Biochemist: The target is a response regulatory domain-containing protein.

Target sequence: MSQNKERPVVFVVEDGDGTRQLSCLVLESYGFTCRSAGSVEEALTLIDSDPRVDVLFSDIHFPGGLTGVDLALKTAYAPYNLPVLLTSGLAVEYVEEILPDGVAFLEKPYTPEQLLTAIRSVMAKRRVLATPGV

Starting minibinder: MSEEEKEKLKKEILAELEKEQDEKRKEYAPQSDKLMELMNRVMAIKMLLAAGGENIEELEKELKELQKEIVKLLKEEVEELQPIVNRKAEVEAL

Modelled complex:
């Protein structure tokens, strides 16, 4: 049976309920399954209990302590090895200095088409990037 | 060494590196309150700029300075943690 029968899963981490719901609706209209959480801590708990995630899409800013950068530093590498896309209202020229290696960024505001392109790009790059030597 | 023994050793090394990462991250936990203050001010300034009015040049200057400060704090954390993360990737590849 083909492994491609299931829709790819995007896990959305966003503290605003309305923004989170809108992002999920957009992603589902493009053929993704959406899972979501309102905080980094909740996201980690949910991913640990059910690891079906193909892309992690997270805001950088959260109330309550852990940031999207913390989330990326934990999940983009072993043992999770997830493709990660971060988003923020910070201008991209400032964020480039703080992106962990291999983590992508999408500056707000963005259109639904820009979100889709970014998600697909992160998924494609993760498949192509072999583990670096040394 | 068998493939089973290699995989067990890799898991042990990765677990130790994960612990090191967590301990190093805790050194940066105190700055999260400051980061939230700065982020809140960034959002407030962006709302004021969107509303228009006076002092636009002054607000834009402050916005740039705030963004540089936020990035400086996050960059210090990333630069300290990235080598541990890179080492985990190297061990995973063995």
């Amino acid at each position: 049976m083909s492994q491609n029968k299931e829709r790819p899963v995007v896990f959305v981490v966003e503290d605003g309920d309305g923004t989170r719901q809108l992002s999920c609706l957009v992603l589902e209209s493009y053929g993704f399954t959406c899972r979501s959480a309102g905080s980094v801590e909740e996201a980690l708990t949910l991913i640990d209990s059910d690891p079906r995630v193909d892309v992690l899409f997270s805001d950088i800013h959260f109330p309550g302590g852990l940031t999207g950068v913390d989330l990326a530093l934990k999940t983009a590498y072993a043992p999770y090895n997830l493709p990660v896309l971060l988003t923020s209202g910070l201008a991209v020229e400032y964020v480039e200095e703080i992106l962990p290696d291999g983590v992508a960024f999408l500056e707000k505001p963005y259109t639904p088409e820009q979100l889709l392109t970014a998600i697909r790009s992160v998924m494609a790059k993760r498949r192509v990037l072999a583990t670096p030597g040394v | 060494m068998s493939e089973e023994e290699k995989e067990k050793l890799k898991k042990e090394i990765l677990a130790e590196l994960e612990k090191e990462q967590d301990e190093k991250r805790k050194e940066y936990a105190p700055q999260s309150d400051k980061l939230m203050e700065l982020m809140n001010r960034v959002m407030a300034i962006k709302m004021l700029l969107a509303a228009g009015g006076e002092n636009i040049e002054e607000l834009e200057k402050e916005l740039k300075e705030l963004q540089k400060e936020i990035v400086k704090l996050l960059k210090e954390e990333v630069e300290e943690l990235q080598p541990i993360v890179n080492r985990k990737a190297e061990v995973e590849a063995l």

Structural biologist: All structures and binding outcomes here are computed, not measured.

Biochemist: What does Val71→Ile do in the binder's second helix?

Structural biologist: Predicted affinity holds steady, so the starting design remains the incumbent. Either side chain rests against target Tyr94, Glu97 and Ile98, and the extra carbon finds no new partner.

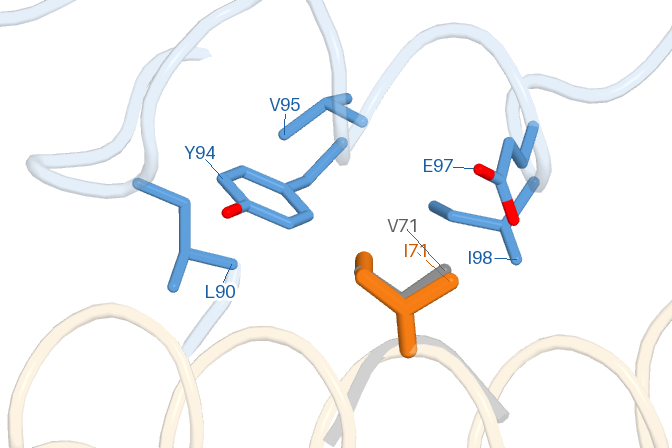
Val71→Ile, with the old side chain gray, the new one orange, and target residues including Tyr94, Glu97 and Ile98 blue. Each close-up shows one of several predicted models, with close polar atoms joined by dashes; the text goes by what most predictions agree on, which may be fewer bonds.

Biochemist: And Leu74→Trp, a turn along?

Structural biologist: Predicted affinity falls sharply, and leucine stays. It nestles against target Val69 and Ile98, whereas tryptophan cannot be placed reliably. The double ring may be too bulky for that aliphatic patch.

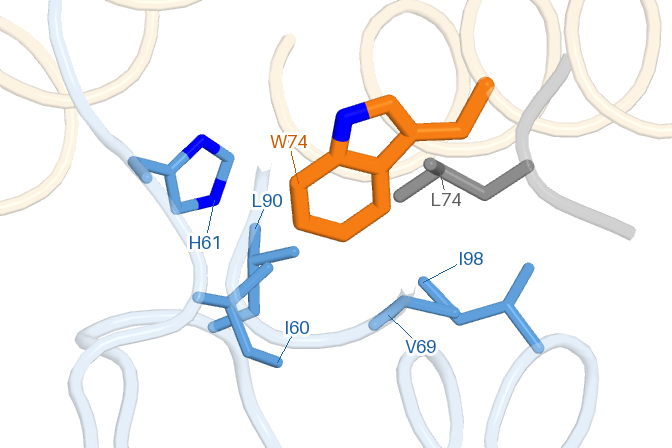
Leu74→Trp near target Ile60, Val69 and Ile98.

Biochemist: What about Glu92→Tyr, near the binder's C-terminus?

Structural biologist: Predicted affinity rises greatly, making this variant the incumbent. Glutamate touches target Ala78, while tyrosine covers Pro79 too. An aromatic ring probably suits these nonpolar residues better than a charge does. The gain comes despite binder Leu74 losing target Val69.

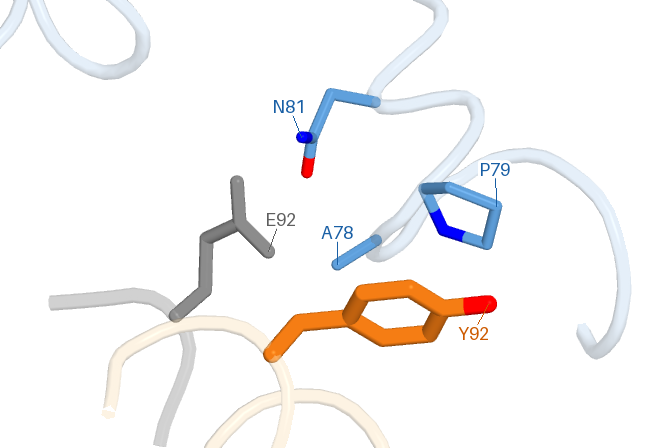
Glu92→Tyr beside target Ala78 and Pro79.

Biochemist: How does the charge reversal Glu77→Lys fare in the second helix?

Structural biologist: Predicted affinity decreases, so glutamate is kept. Lysine replaces a like-charge pairing with a salt bridge to target Asp70, which looks favorable. Binder Gln82 loses touch with target Asp101, but the contacts don't clearly explain the decline.

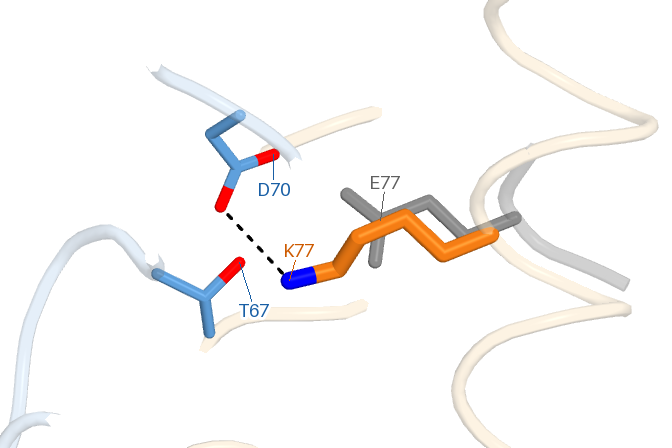
Glu77→Lys with target Thr67 and Asp70.

Biochemist: And Lys75→Leu, in the same helix?

Structural biologist: The edit is dropped because predicted affinity falls. Leucine meets target Ile98 but gives up lysine's salt bridge to target Glu97. That may be a poor trade, although contacts also form and break elsewhere.

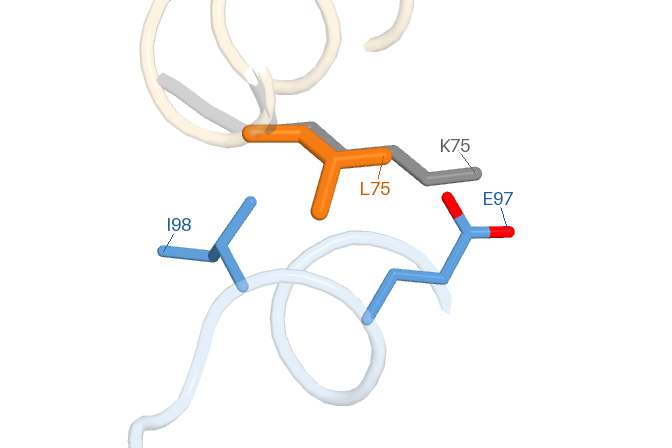
Lys75→Leu beside target Glu97 and Ile98.

Biochemist: What happens with Ile70→Tyr, nearby?

Structural biologist: Predicted affinity decreases, and isoleucine remains. Both lie against target Leu90, but with tyrosine, binder Asp33 loses its hydrogen bond to target Gly64, and binder Met39 leaves target Gly89. The larger ring may displace the first helix.

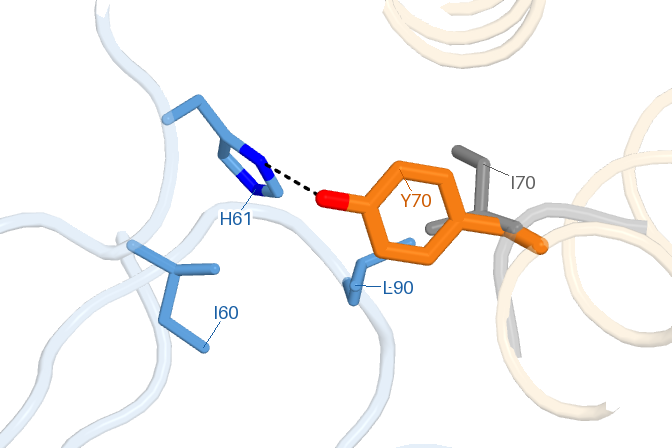
Ile70→Tyr near target Ile60, His61 and Leu90.

Biochemist: What about Gln67→Met, a turn earlier?

Structural biologist: Predicted affinity falls, so the incumbent stands. Methionine preserves the packing with target Leu90 and Tyr94, but lacks glutamine's hydrogen bond to the target backbone at Ala91. The amide apparently contributes more than bulk.

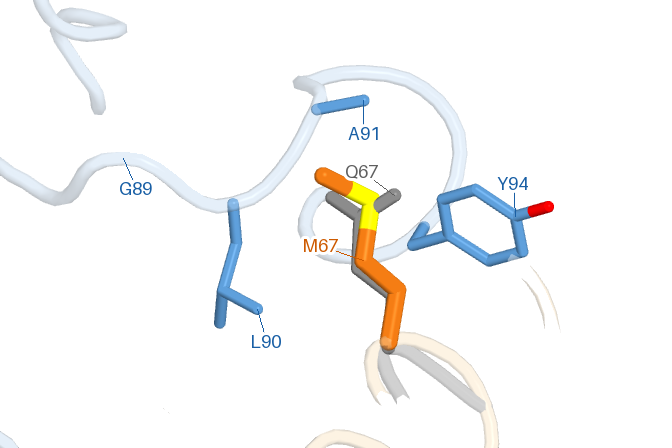
Gln67→Met with target Leu90, Ala91 and Tyr94.

Biochemist: Back at binder position 71, what does Val71→Phe do?

Structural biologist: It brings a large decrease in predicted affinity, and valine stays. The ring still meets target Tyr94, Glu97 and Ile98. Despite some gains elsewhere, binder Lys75, Val78 and Leu81 lose their respective contacts with target Glu97, Ile98 and Leu73. Since isoleucine is tolerated, the site seems to allow only modest enlargement.

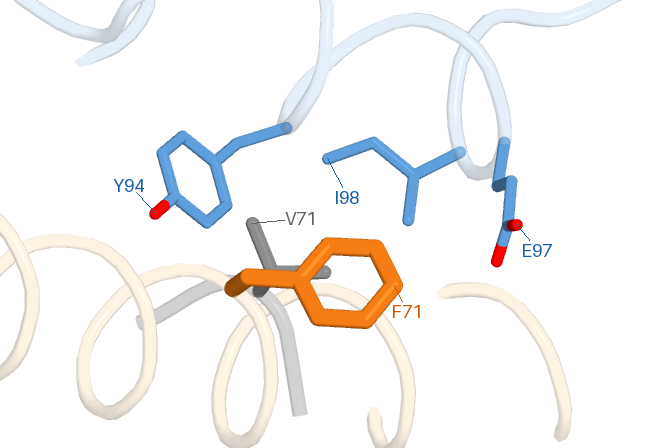
Val71→Phe against target Tyr94, Glu97 and Ile98.

Biochemist: And Lys68→Tyr, also in the second helix?

Structural biologist: Predicted affinity is essentially unchanged, so lysine is retained. It only grazes target Tyr94, while tyrosine sits properly against it, yet the closer contact brings no evident benefit.

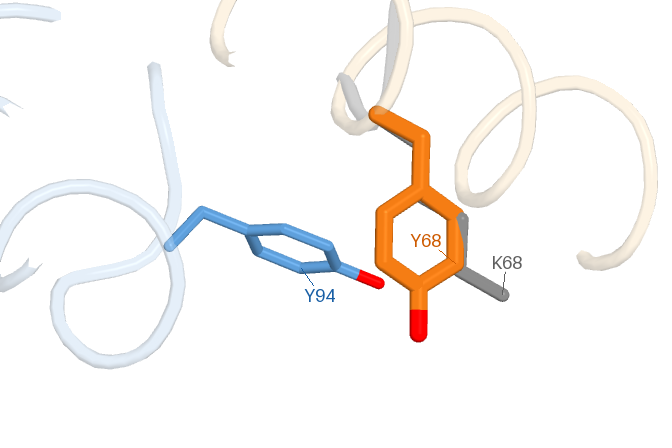
Lys68→Tyr beside target Tyr94.

Biochemist: In the first helix, how does Met39→Glu fare?

Structural biologist: Predicted affinity increases, and the edit joins Tyr92 in the incumbent. Methionine lies against target His61, Gly89 and Leu90. Glutamate contacts target His61 and Ser88, hydrogen-bonding to His61 and the Gly89 backbone. Binder Val42 and Met43 also gain contact with target Gly89 and Lys108, respectively. The carboxylate probably satisfies polar groups that methionine merely covers.

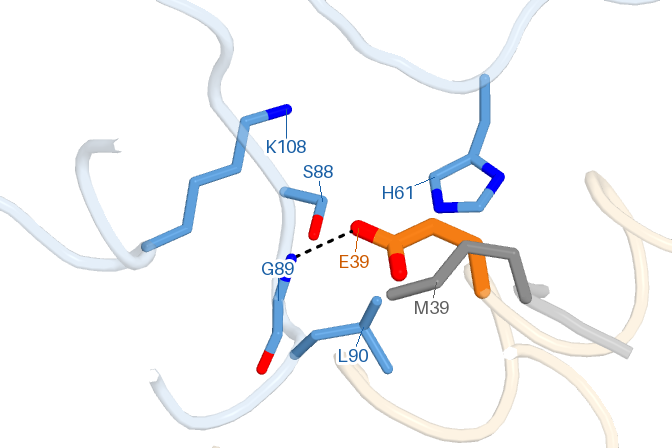
Met39→Glu among target His61, Ser88 and Gly89.

Biochemist: What about Leu81→Phe, in the second helix?

Structural biologist: Predicted affinity falls steeply, so leucine is kept. It sits against target Leu73, which phenylalanine hardly reaches. Other contacts rearrange, and the salt bridge from binder Lys75 to target Glu97 disappears. The rigid ring may change how the helix seats.

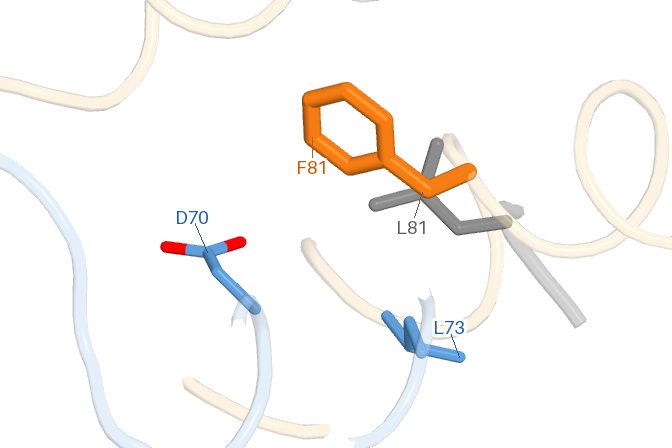
Leu81→Phe near target Asp70 and Leu73.

Biochemist: And Glu39→Thr, back in the first helix?

Structural biologist: Glutamate stays, as predicted affinity decreases greatly. Threonine still hydrogen-bonds to target His61 but misses Ser88 and the Gly89 backbone, and the contacts gained by binder Val42 and Met43 vanish. Taken with methionine, this suggests the position needs both reach and polarity.

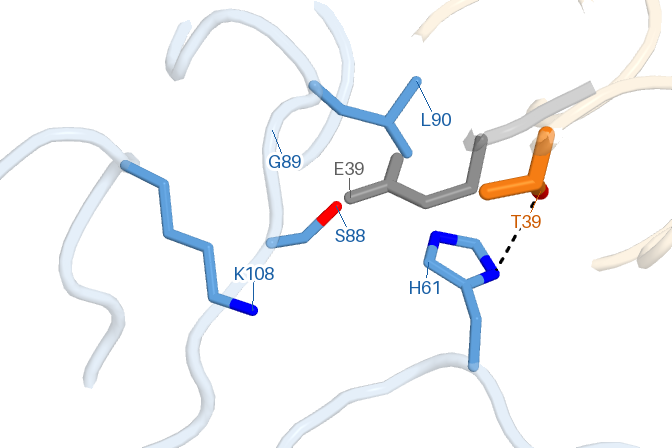
Glu39→Thr among target His61, Ser88 and Gly89.

Biochemist: What does Ala89→Ile do, late in the second helix?

Structural biologist: Predicted affinity stays level, and the edit is left out. Alanine skims target Ala78, while isoleucine leans on target Tyr77. Binder Gln82 loses its hydrogen bonds to target Tyr77 and Asp101, perhaps offsetting the added packing.

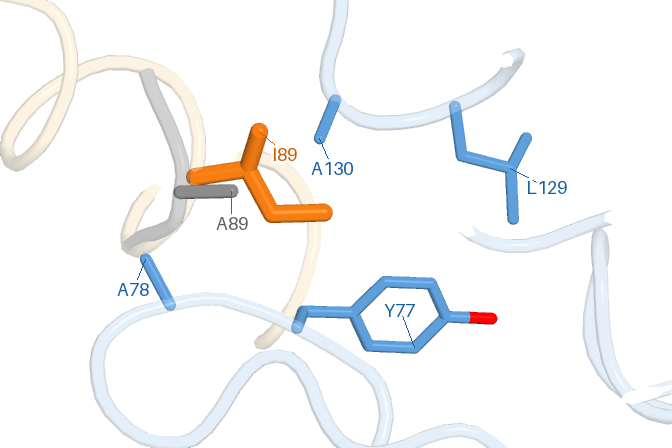
Ala89→Ile near target Tyr77 and Ala78.

Biochemist: And Asn86→Ser, a turn before that?

Structural biologist: There is no real change in predicted affinity, so asparagine remains. It just brushes target Asp101, and serine has no lasting partner, suggesting a peripheral position.

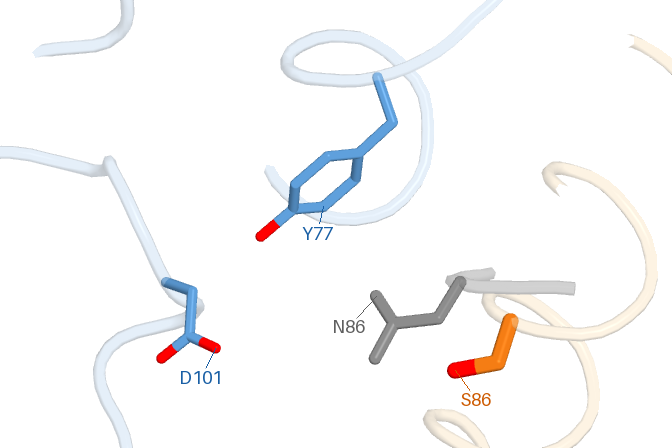
Asn86→Ser with target Tyr77 and Asp101.

Biochemist: How about Arg25→Met, in the first helix?

Structural biologist: Predicted affinity rises, and this variant becomes the incumbent. Methionine keeps arginine's contacts with target Leu66 and Asp70 and adds Lys74. Binder Asp22 gains a salt bridge to that lysine, and binder Ala29 meets target Gly65, though some second-helix contacts lapse. Removing a positive charge near target Lys74 plausibly helps.

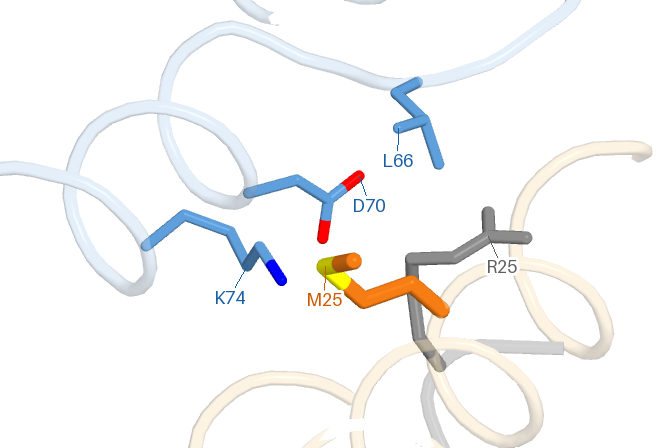
Arg25→Met beside target Leu66, Asp70 and Lys74.

Biochemist: What does Lys46→Glu do, farther along that helix?

Structural biologist: Predicted affinity decreases, so lysine stays. It forms a salt bridge with target Glu107 and hydrogen bonds to the target backbone at Gly89 and Lys108. Glutamate scarcely meets Gly89, probably because it cannot donate those bonds and is repelled by Glu107.

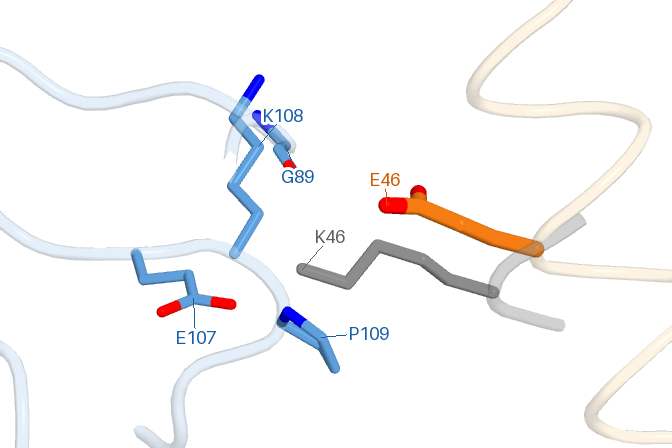
Lys46→Glu with target Gly89, Glu107 and Lys108.

Biochemist: And Met36→Lys, in the same helix?

Structural biologist: Predicted affinity is about the same, and methionine is retained. Both lie across target His61, Phe62 and Pro63, and lysine adds a salt bridge to target Asp15. The cost of partly burying a charge may cancel that gain.

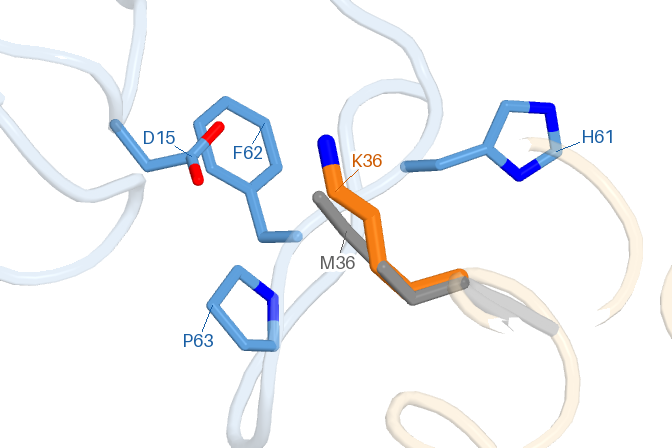
Met36→Lys near target Asp15, His61, Phe62 and Pro63.

Biochemist: What about Asp22→Glu, earlier in the first helix?

Structural biologist: Predicted affinity hardly moves, leaving the incumbent in place. Either acid pairs with target Lys74, so the extra length seems unimportant.

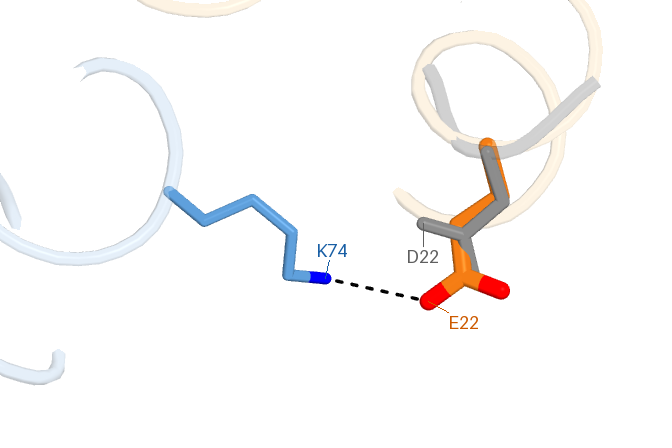
Asp22→Glu beside target Lys74.

Biochemist: And Ala29→Met, two turns along?

Structural biologist: Alanine stays, with predicted affinity much the same. Methionine extends the contact from target Gly65 to Leu66, but binder Ser32 no longer nestles against target Gly64, possibly an even exchange.

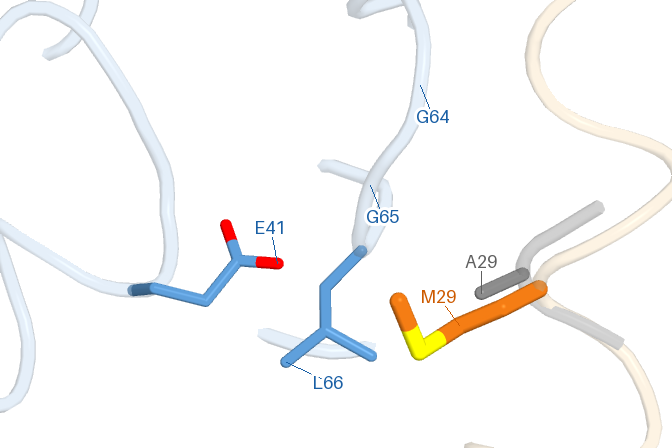
Ala29→Met near target Gly64, Gly65 and Leu66.

Biochemist: Which design ranks highest overall?

Structural biologist: The incumbent carrying Arg25→Met, Met39→Glu and Glu92→Tyr. Its predicted affinity is far above the starting design's, and its interface is modelled with confidence.

Final sequence: MSEEEKEKLKKEILAELEKEQDEKMKEYAPQSDKLMELENRVMAIKMLLAAGGENIEELEKELKELQKEIVKLLKEEVEELQPIVNRKAEVYAL

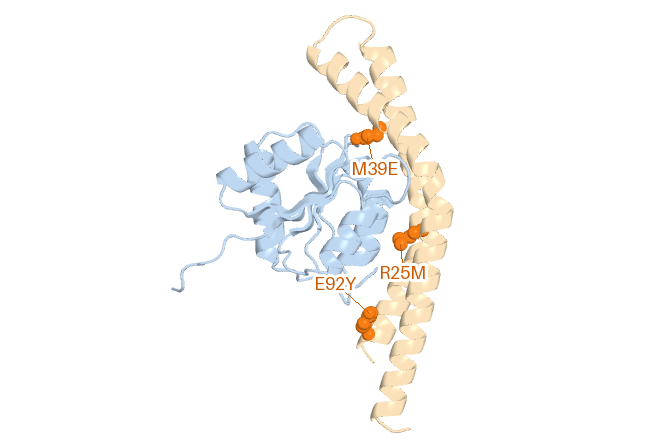
The final complex, with the target pale blue, the binder pale orange, and side chains that differ from the start as orange spheres.

Biochemist: What does this target want from a binder?

Structural biologist: On the binder's first helix, the predictions favor methionine over arginine at 25, beside target Leu66 and Lys74, with either acid at 22. Position 36 accepts methionine or lysine across target His61 to Pro63. Glutamate at 39 and lysine at 46 offer long polar side chains that reach the target backbone around Gly89, with the lysine also pairing with target Glu107.

On the second helix, they favor a hydrogen-bonding glutamine at 67, lysine at 75 opposite target Glu97, and tyrosine at 92 over target Ala78 and Pro79. Between the glutamine and tyrosine, aliphatic side chains at 70, 71, 74 and 81 meet target Leu90, Tyr94, Ile98 and Leu73.

The predictions disfavor aromatic rings at those aliphatic positions, a short threonine at 39, nonpolar replacements at 67 or 75, and charge reversal at 46 or 77. Extra packing at 29, 68 or 89 leaves predicted affinity about where it is, so a new contact has to be weighed against the rest of the interface.